User: The target is a bacterial DUF1249 domain-containing protein: MPHRFDISRIIALLKKNPLTSKVEILTLDEIERRGFYKLRCTLISSKYKLDIKYIKTENDFLYSYQLYANRDVARWDNEPHYPNLRNYPHHYHYKENVSASEFSGEPIEDIKKVFSLVSEIIDSI
The starting nanobody, numbered sequentially, is: QVQLQESGGGLVQAGGSLRLSCAASGSSISNYKAGWYRQAPGKQREFVAISADDITYYAGSVKGRFTISRDNAKNTVYLQMNSLEPEDTAVYYCNVRNDVSNYWGQGTQVTVSA

This is the structural model for those sequences.
């Protein structure tokens, strides 16, 4: 569970990032302390998009960062399916493999890591 | 409305350096994302460098050789190009953008001879 979740600050951070050409709010559903959020970032010089999903409940916080174009390229998420990986439950899907990721679960911190990794993956952004 | 004018292109030998400038007029660009793109003959335009809020990104092919910078007092964006290679030959375009606006310059030719 992140110490503070602020969707408006997250959206502002996404819009300010140099790699983002457009940020779309696909779903923003908040009731009391629960929420479901889906955002889409179109990247500046490519066919690539980054879909961002957050699910906040009273006891759980789930995130997904999905990089794709015509096909899926990479995903960072915290679904608790891989207990043997370092930094469980955070993990990374790339080229049919699952490995450890260094995410903390704090959206502001992790978004910065996502954009750094995205720039490395697509090389020509 | 923002208008952009690139300058500083030209012919240079491999291993040489050039500094491109992009002068903006009409409005201040300090709150915009500013970047450089290039297009070689017969190829698609490709990303070179971009900056916003002191954060910069570079294409892998230019990282370590090129540096983007700004002078807000002159409303100008720069691209310092060092260790130039023949593969850097292209028309270089300045780009300035935010959520609603996207401005391009006319381009400046850079030619790197072997």
């Amino acid at each position: 569970m992140p110490h503070r979740f602020d969707i408006s600050r997250i959206i502002a951070l996404l819009k300010k990032n140099p790699l983002t050409s457009k940020v779309e709010i696909l779903t923003l559903d908040e009731i009391e302390r629960r929420g479901f959020y889906k955002l889409r970032c179109t990247l500046i010089s490519s066919k690539y998009k980054l879909d961002i999903k957050y699910i906040k409940t009273e006891n759980d916080f789930l995130y997904s960062y999905q990089l794709y174009a015509n096909r899926d390229v990479a995903r960072w998420d915290n679904e608790p399916h891989y207990p043997n990986l370092r930094n469980y439950p955070h993990h990374y899907h790339y080229k049919e493999n699952v490995s450890a990721s260094e995410f903390s679960g704090e959206p502001i911190e992790d978004i910065k890591k996502v954009f750094s990794l995205v720039s490395e993956i697509i090389d020509s952004i | 409305q923002v208008q952009l004018q690139e300058s500083g292109g030209g012919l240079v030998q491999a291993g040489g350096s050039l500094r491109l400038s992009c002068a903006a007029s009409g409005s201040s660009i300090s709150n915009y994302k500013a970047g450089w793109y290039r297009q070689a003959p017969g190829k698609q335009r490709e990303f070179v460098a971009i900056s916003a809020d002191d954060i910069t990104y570079y294409a892998g092919s230019v990282k370590g050789r090129f540096t983007i910078s700004r002078d807000n007092a002159k409303n100008t964006v720069y691209l310092q190009m060092n260790s130039l290679e023949p593969e850097d030959t292209a028309v270089y375009y300045c780009n300035v953008r935010n959520d609603v606006s996207n401005y391009w310059g006319q381009g400046t030719q850079v030619t790197v001879s072997a």

Advisor: All structures and binding outcomes here come from computation, not measurement.

User: Are S30R, A52I and V100G together favourable for binding?

Advisor: No, they are predicted to be unfavourable, and the parent sequence stays. In the binder's CDR2, Ala52 rests against the target's Pro18, while Ser30 and Val100 make no lasting contact. Isoleucine might crowd the proline, but the variant has no reliable pose to show which replacement is responsible.

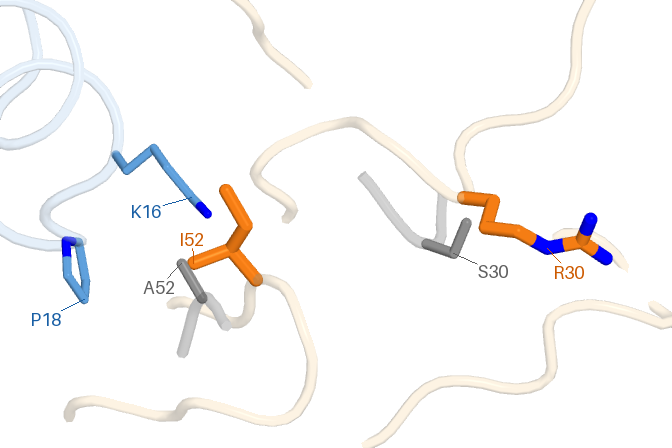
A52I and S30R near the target's Lys16 and Pro18, with old side chains gray, new ones orange and target residues blue. The close-ups each come from a single predicted structure, whose polar contacts are dashed; the text counts only contacts that most of the models share.

User: What do D53Y, Y57L and D99E do to affinity?

Advisor: They reduce predicted affinity. The binder's Asp53 grazes the target's Lys16, Tyr57 lies against Pro18, Leu19 and Ser119, and Asp99 forms a salt bridge with Lys15. Any of these could be disturbed, but the variant cannot be placed with confidence.

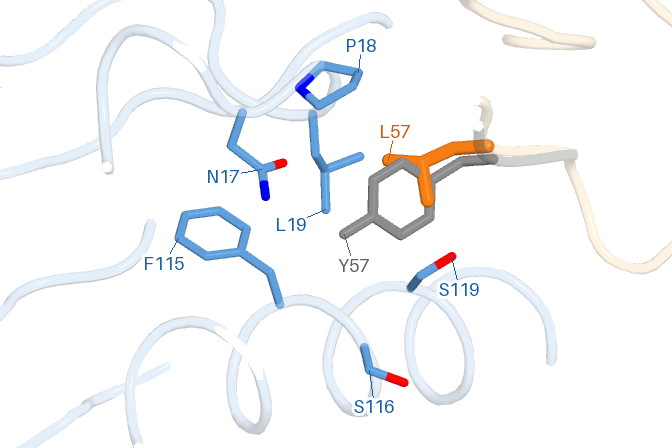
Y57L with the target's Pro18, Leu19 and Ser119.

User: Does Y57F alone make a weaker binder?

Advisor: Yes, it is predicted to be weaker. This CDR2 residue keeps its ring, yet no dependable pose emerges. That suggests the hydroxyl matters, though the original packing contacts do not explain why.

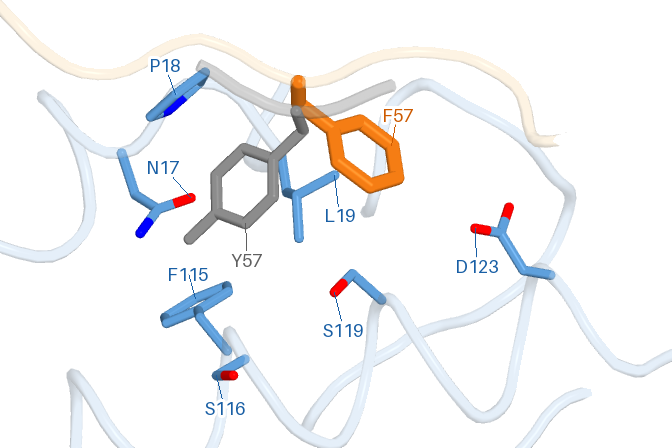
Y57F with the target's Pro18, Leu19 and Ser119.

User: Does R97F impair binding?

Advisor: Yes, modelled binding is impaired. Arg97, in CDR3, leans on the target's Ser21. Phenylalanine offers neither charge nor hydrogen bonding, which may suit this polar spot poorly, but its pose is uncertain.

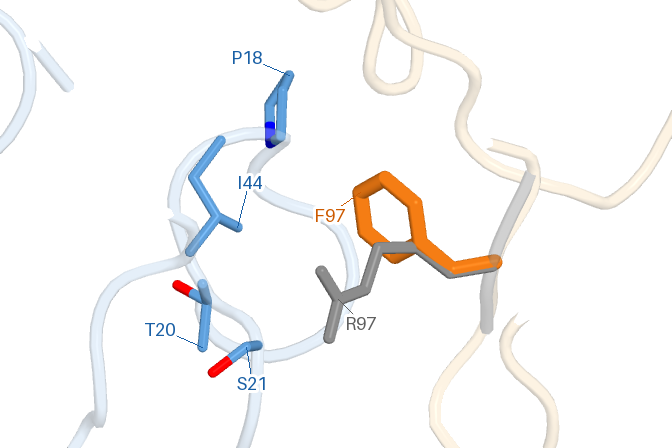
R97F laid onto the parent's pose, near the target's Thr20 and Ser21.

User: How does I50A affect the bound state?

Advisor: It is predicted to stabilise it greatly, and this becomes the parent sequence. Ile50, in CDR2, touches the target's Pro18 and Ile44, whereas alanine touches only Pro18. The binder shifts and loses the salt bridge from Asp99 to Lys15, but its Phe47 reaches the target's Leu19 and its Tyr57 reaches helical Phe115 and Ser116. Removing bulk probably lets these neighbours settle in.

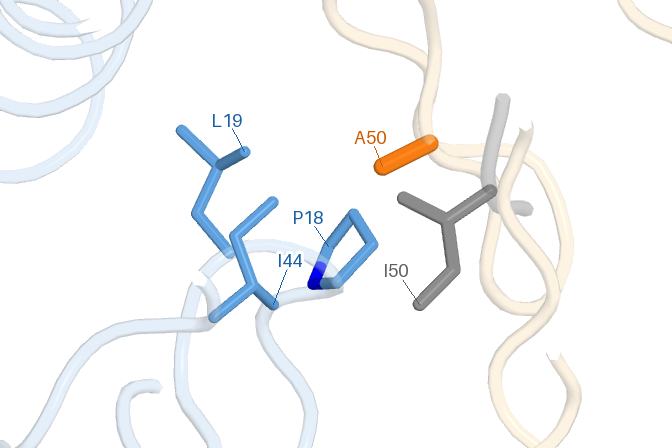
I50A with the target's Pro18, Leu19 and Ile44.

User: Is the variant with S51T, Y57R and R97E an improvement or a regression?

Advisor: A large predicted regression, with no trustworthy pose. In the parent, Ser51 only brushes the target's Pro18, but Tyr57 now hydrogen-bonds to Asn17, and Arg97 to the backbone of Pro18 and Thr20. Glutamate cannot donate such bonds and arginine lacks tyrosine's ring, so either could contribute.

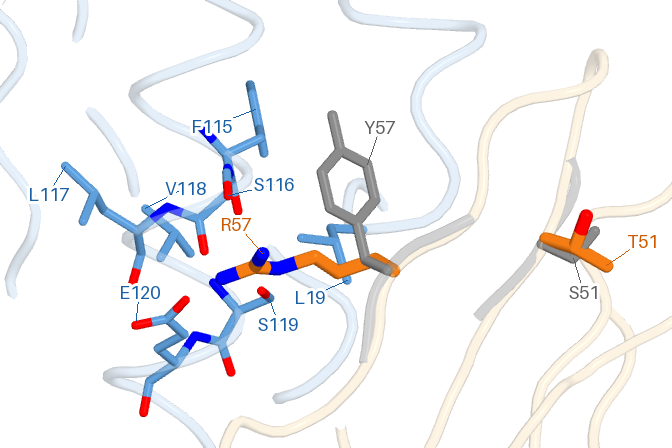
Y57R and S51T laid onto the parent's pose, near the target's Leu19, Phe115 and Ser119.

User: Are A50I, Y58F and R97K a favourable set?

Advisor: No, they are computed to be strongly unfavourable. Ile50 still meets the target's Pro18, but residue 58 loses its backbone hydrogen bond to Ser119, and Lys97 keeps neither of arginine's bonds. The binder shifts, surrendering the packing gained with I50A. New salt bridges to the target's Lys16 and Asp123 apparently do not compensate.

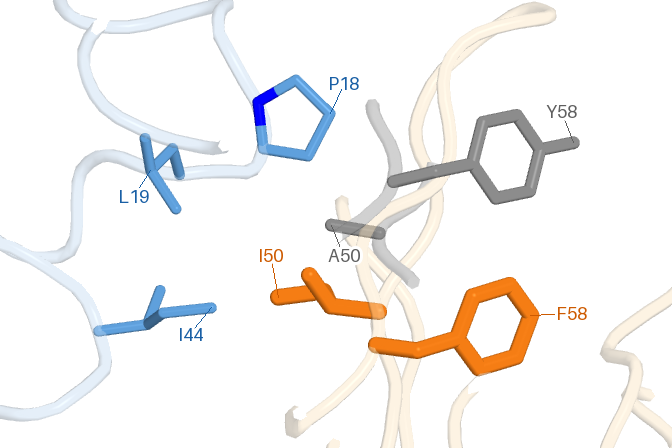
A50I and Y58F with the target's Pro18, Leu19 and Ile44.

User: What does Y57F do to affinity now that Ala50 is in place?

Advisor: It lowers predicted affinity. Phenylalanine preserves all the packing against the target's Asn17, Pro18, Leu19, Phe115, Ser116 and Ser119. Only the hydrogen bond to Asn17 disappears, which points to the hydroxyl's value.

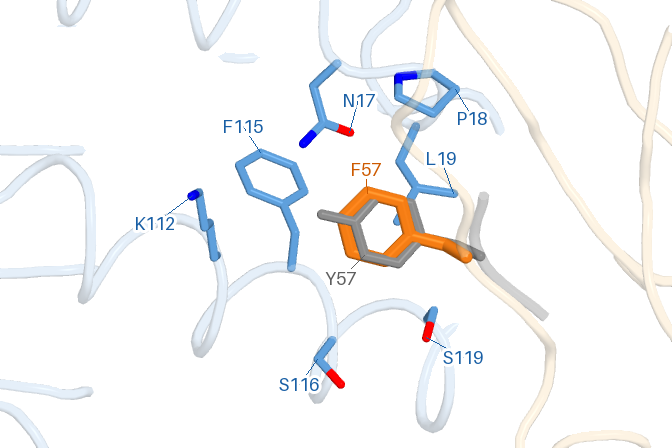
Y57F with the target's Asn17, Pro18, Leu19 and Phe115.

User: Do A59K, R97Y and D99Q weaken the binder?

Advisor: No, it is predicted to be stronger, and all three are carried forward. Tyr97 retains a hydrogen bond to the target's Pro18 backbone, gives up the one to Thr20, and adds packing on Ile44. Asp99 has no stable contact in the parent, whereas Gln99 lies against Lys15 and Lys22 and hydrogen-bonds to the Val23 backbone. Lys59 only skims Asp123, which alanine packs against, and the shifted pose sheds some packing on Pro18 and Leu19. The CDR3 contacts plausibly outweigh these losses, but no replacement is isolated here.

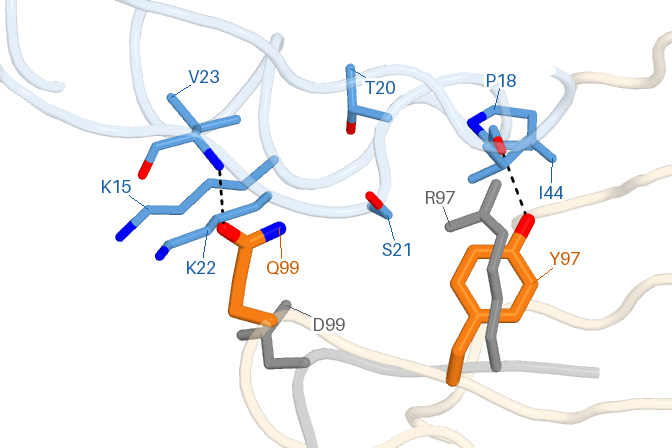
R97Y and D99Q with the target's Lys15, Pro18, Lys22, Val23 and Ile44.

User: Does Q99W impair binding?

Advisor: Yes, severely, according to the prediction. Tryptophan covers the target's Lys15, Lys22 and Val23 but loses glutamine's hydrogen bond to the Val23 backbone. This strand seems to need a well-placed polar partner more than a large surface.

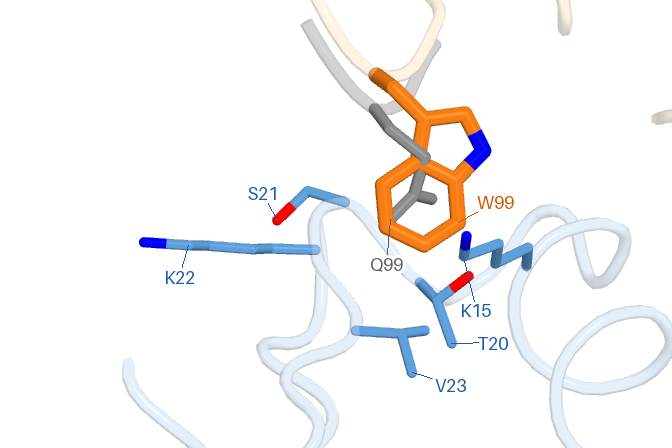
Q99W with the target's Lys15, Lys22 and Val23.

User: What is the impact of Y57M on the bound state?

Advisor: The modelled complex is greatly destabilised. Methionine still reaches the target's Pro18, Leu19 and Phe115, but loses Asn17 and Ser119. The binder's Lys33 and Gln99 also lose packing, despite gains at Tyr37, Phe47 and Ala50. A flexible hydrophobic chain appears unable to replace the ring and hydroxyl.

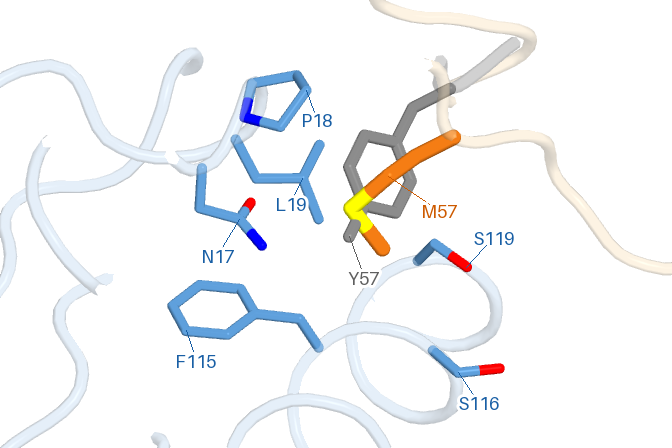
Y57M with the target's Asn17, Pro18, Leu19 and Phe115.

User: Are A50I, Y97R and Q99D an advance or a step back?

Advisor: A large step back in predicted binding. All three restore starting residues. Ile50 packs on the target's Pro18, Leu19 and Ile44, but Arg97 only grazes Ser21 and Ile44, and Asp99 holds no contact. Both CDR3 hydrogen bonds to the target's backbone are gone.

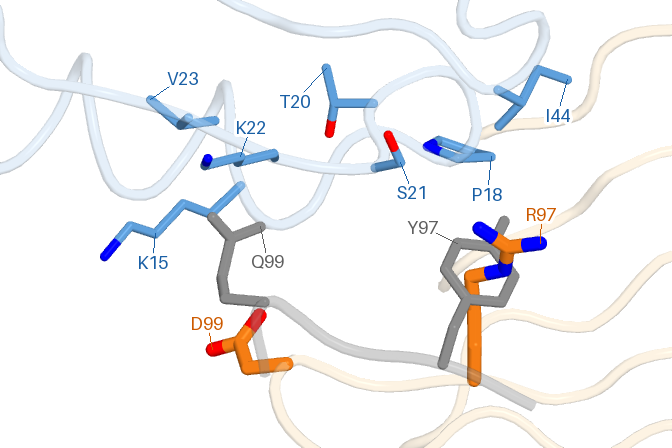
Y97R and Q99D with the target's Pro18, Ser21, Val23 and Ile44.

User: Is A50I favourable by itself?

Advisor: No, it is predicted to be unfavourable. Alanine scarcely touches the target's Pro18 and Ile44, while isoleucine packs on both and on Leu19, so the contacts do not explain the loss. Its bulk may hinder the fit. The drop is smaller than in the previous round, suggesting that the CDR3 pair matters too.

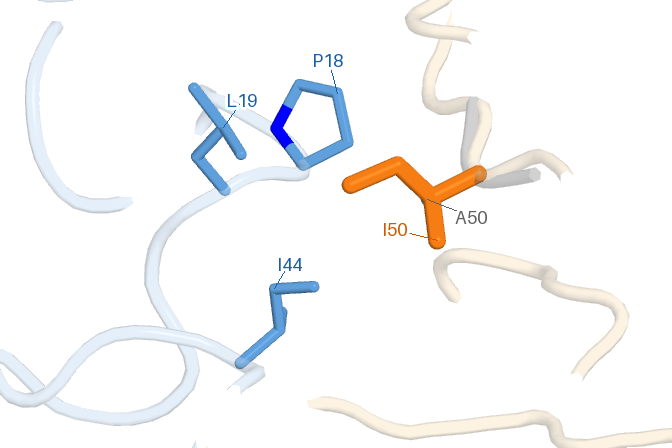
A50I with the target's Pro18, Leu19 and Ile44.

User: What does I55V do to affinity?

Advisor: It leaves predicted affinity about the same, so the parent keeps Ile55. Both side chains rest on the target's Pro18 from CDR2, and the extra carbon seems dispensable.

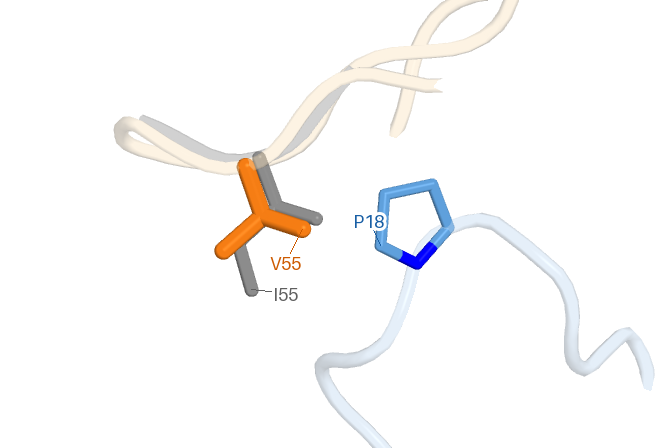
I55V with the target's Pro18.

User: Does D53E give a weaker binder?

Advisor: No, a roughly equivalent one in the prediction, and Asp53 stays. Its salt bridge with the target's Lys16 becomes simple packing with the longer glutamate, so that bridge probably contributes little.

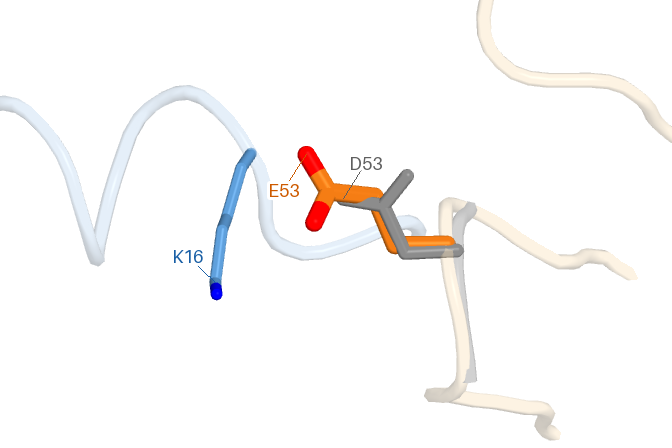
D53E with the target's Lys16.

User: Does A52N impair binding?

Advisor: No, it improves predicted binding and joins the parent sequence. Asparagine keeps alanine's contact with the target's Pro18 and adds a hydrogen bond to the Lys16 backbone. That likely outweighs the packing lost between the binder's Lys33 and the target's Asn17.

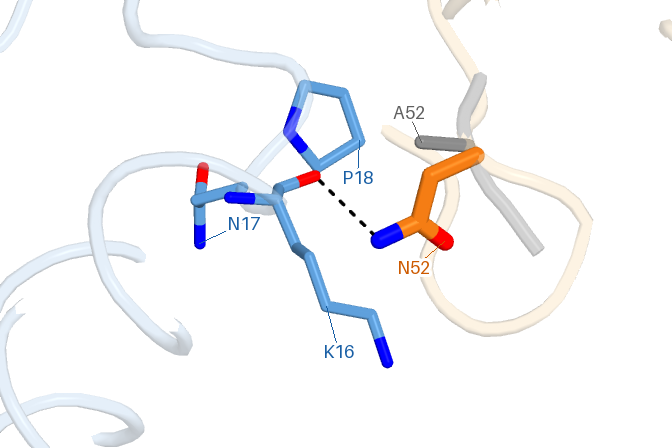
A52N with the target's Lys16, Asn17 and Pro18.

User: How does V100D affect the bound state?

Advisor: The computed stability is essentially unaltered, and Val100 stays. Neither side chain at this CDR3 position makes steady contact with the target, which may be why the added charge is tolerated.

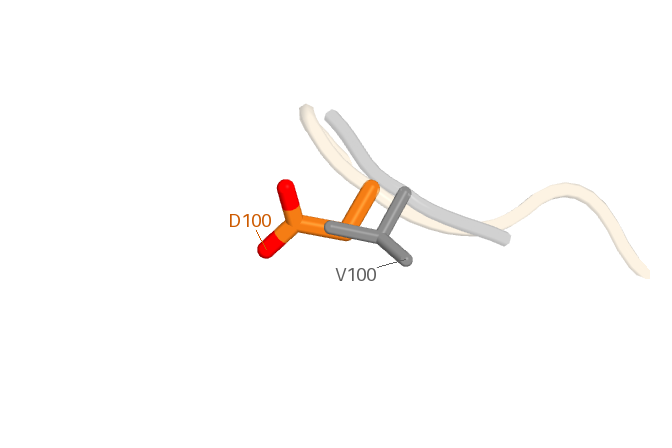
V100D, with no target residue close enough to be drawn.

User: Which design is best overall, and what does this target want?

Advisor: The best carries I50A, A52N, A59K, R97Y and D99Q. It has a confidently modelled interface and is predicted to bind far better than the start: QVQLQESGGGLVQAGGSLRLSCAASGSSISNYKAGWYRQAPGKQREFVAASNDDITYYKGSVKGRFTISRDNAKNTVYLQMNSLEPEDTAVYYCNVYNQVSNYWGQGTQVTVSA

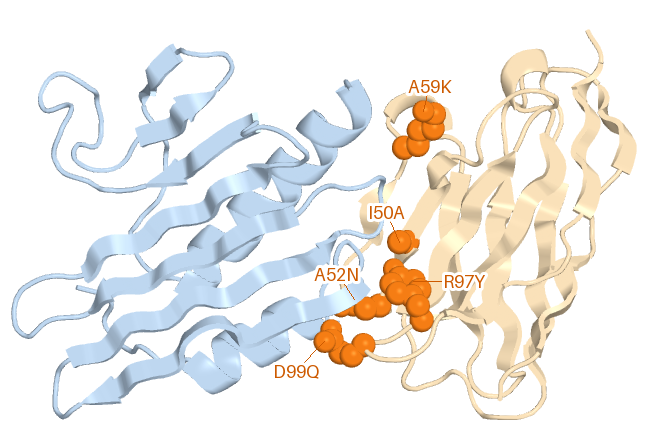
The final complex, target pale blue and binder pale orange, with side chains that differ from the start as orange spheres.

The predictions favour a binder that packs around the target's Pro18 loop and hydrogen-bonds to the nearby backbone. On the binder, Lys33 bonds to the backbone of Lys15, Asn17 and Thr20, Asn52 to that of Lys16, Tyr97 to that of Pro18, and Gln99 to that of Val23. Phe47 and Tyr97 cover the target's Ile44, and the Gly60 backbone bonds to Asp123. Lys33, Phe47 and Gly60 are never varied, so their importance is inferred from contacts alone.

Position 57 favours tyrosine, whose ring spans the loop and the Phe115 helix while its hydroxyl reaches Asn17. Position 50 favours a small side chain, 52 and 99 neutral amides, and 97 tyrosine, at least alongside Gln99. Conservative replacements at 53 and 55 are tolerated, as is aspartate at 100. The predictions argue against isoleucine at 50, phenylalanine or methionine at 57, tryptophan at 99, and trading backbone hydrogen bonds for bulk or salt bridges.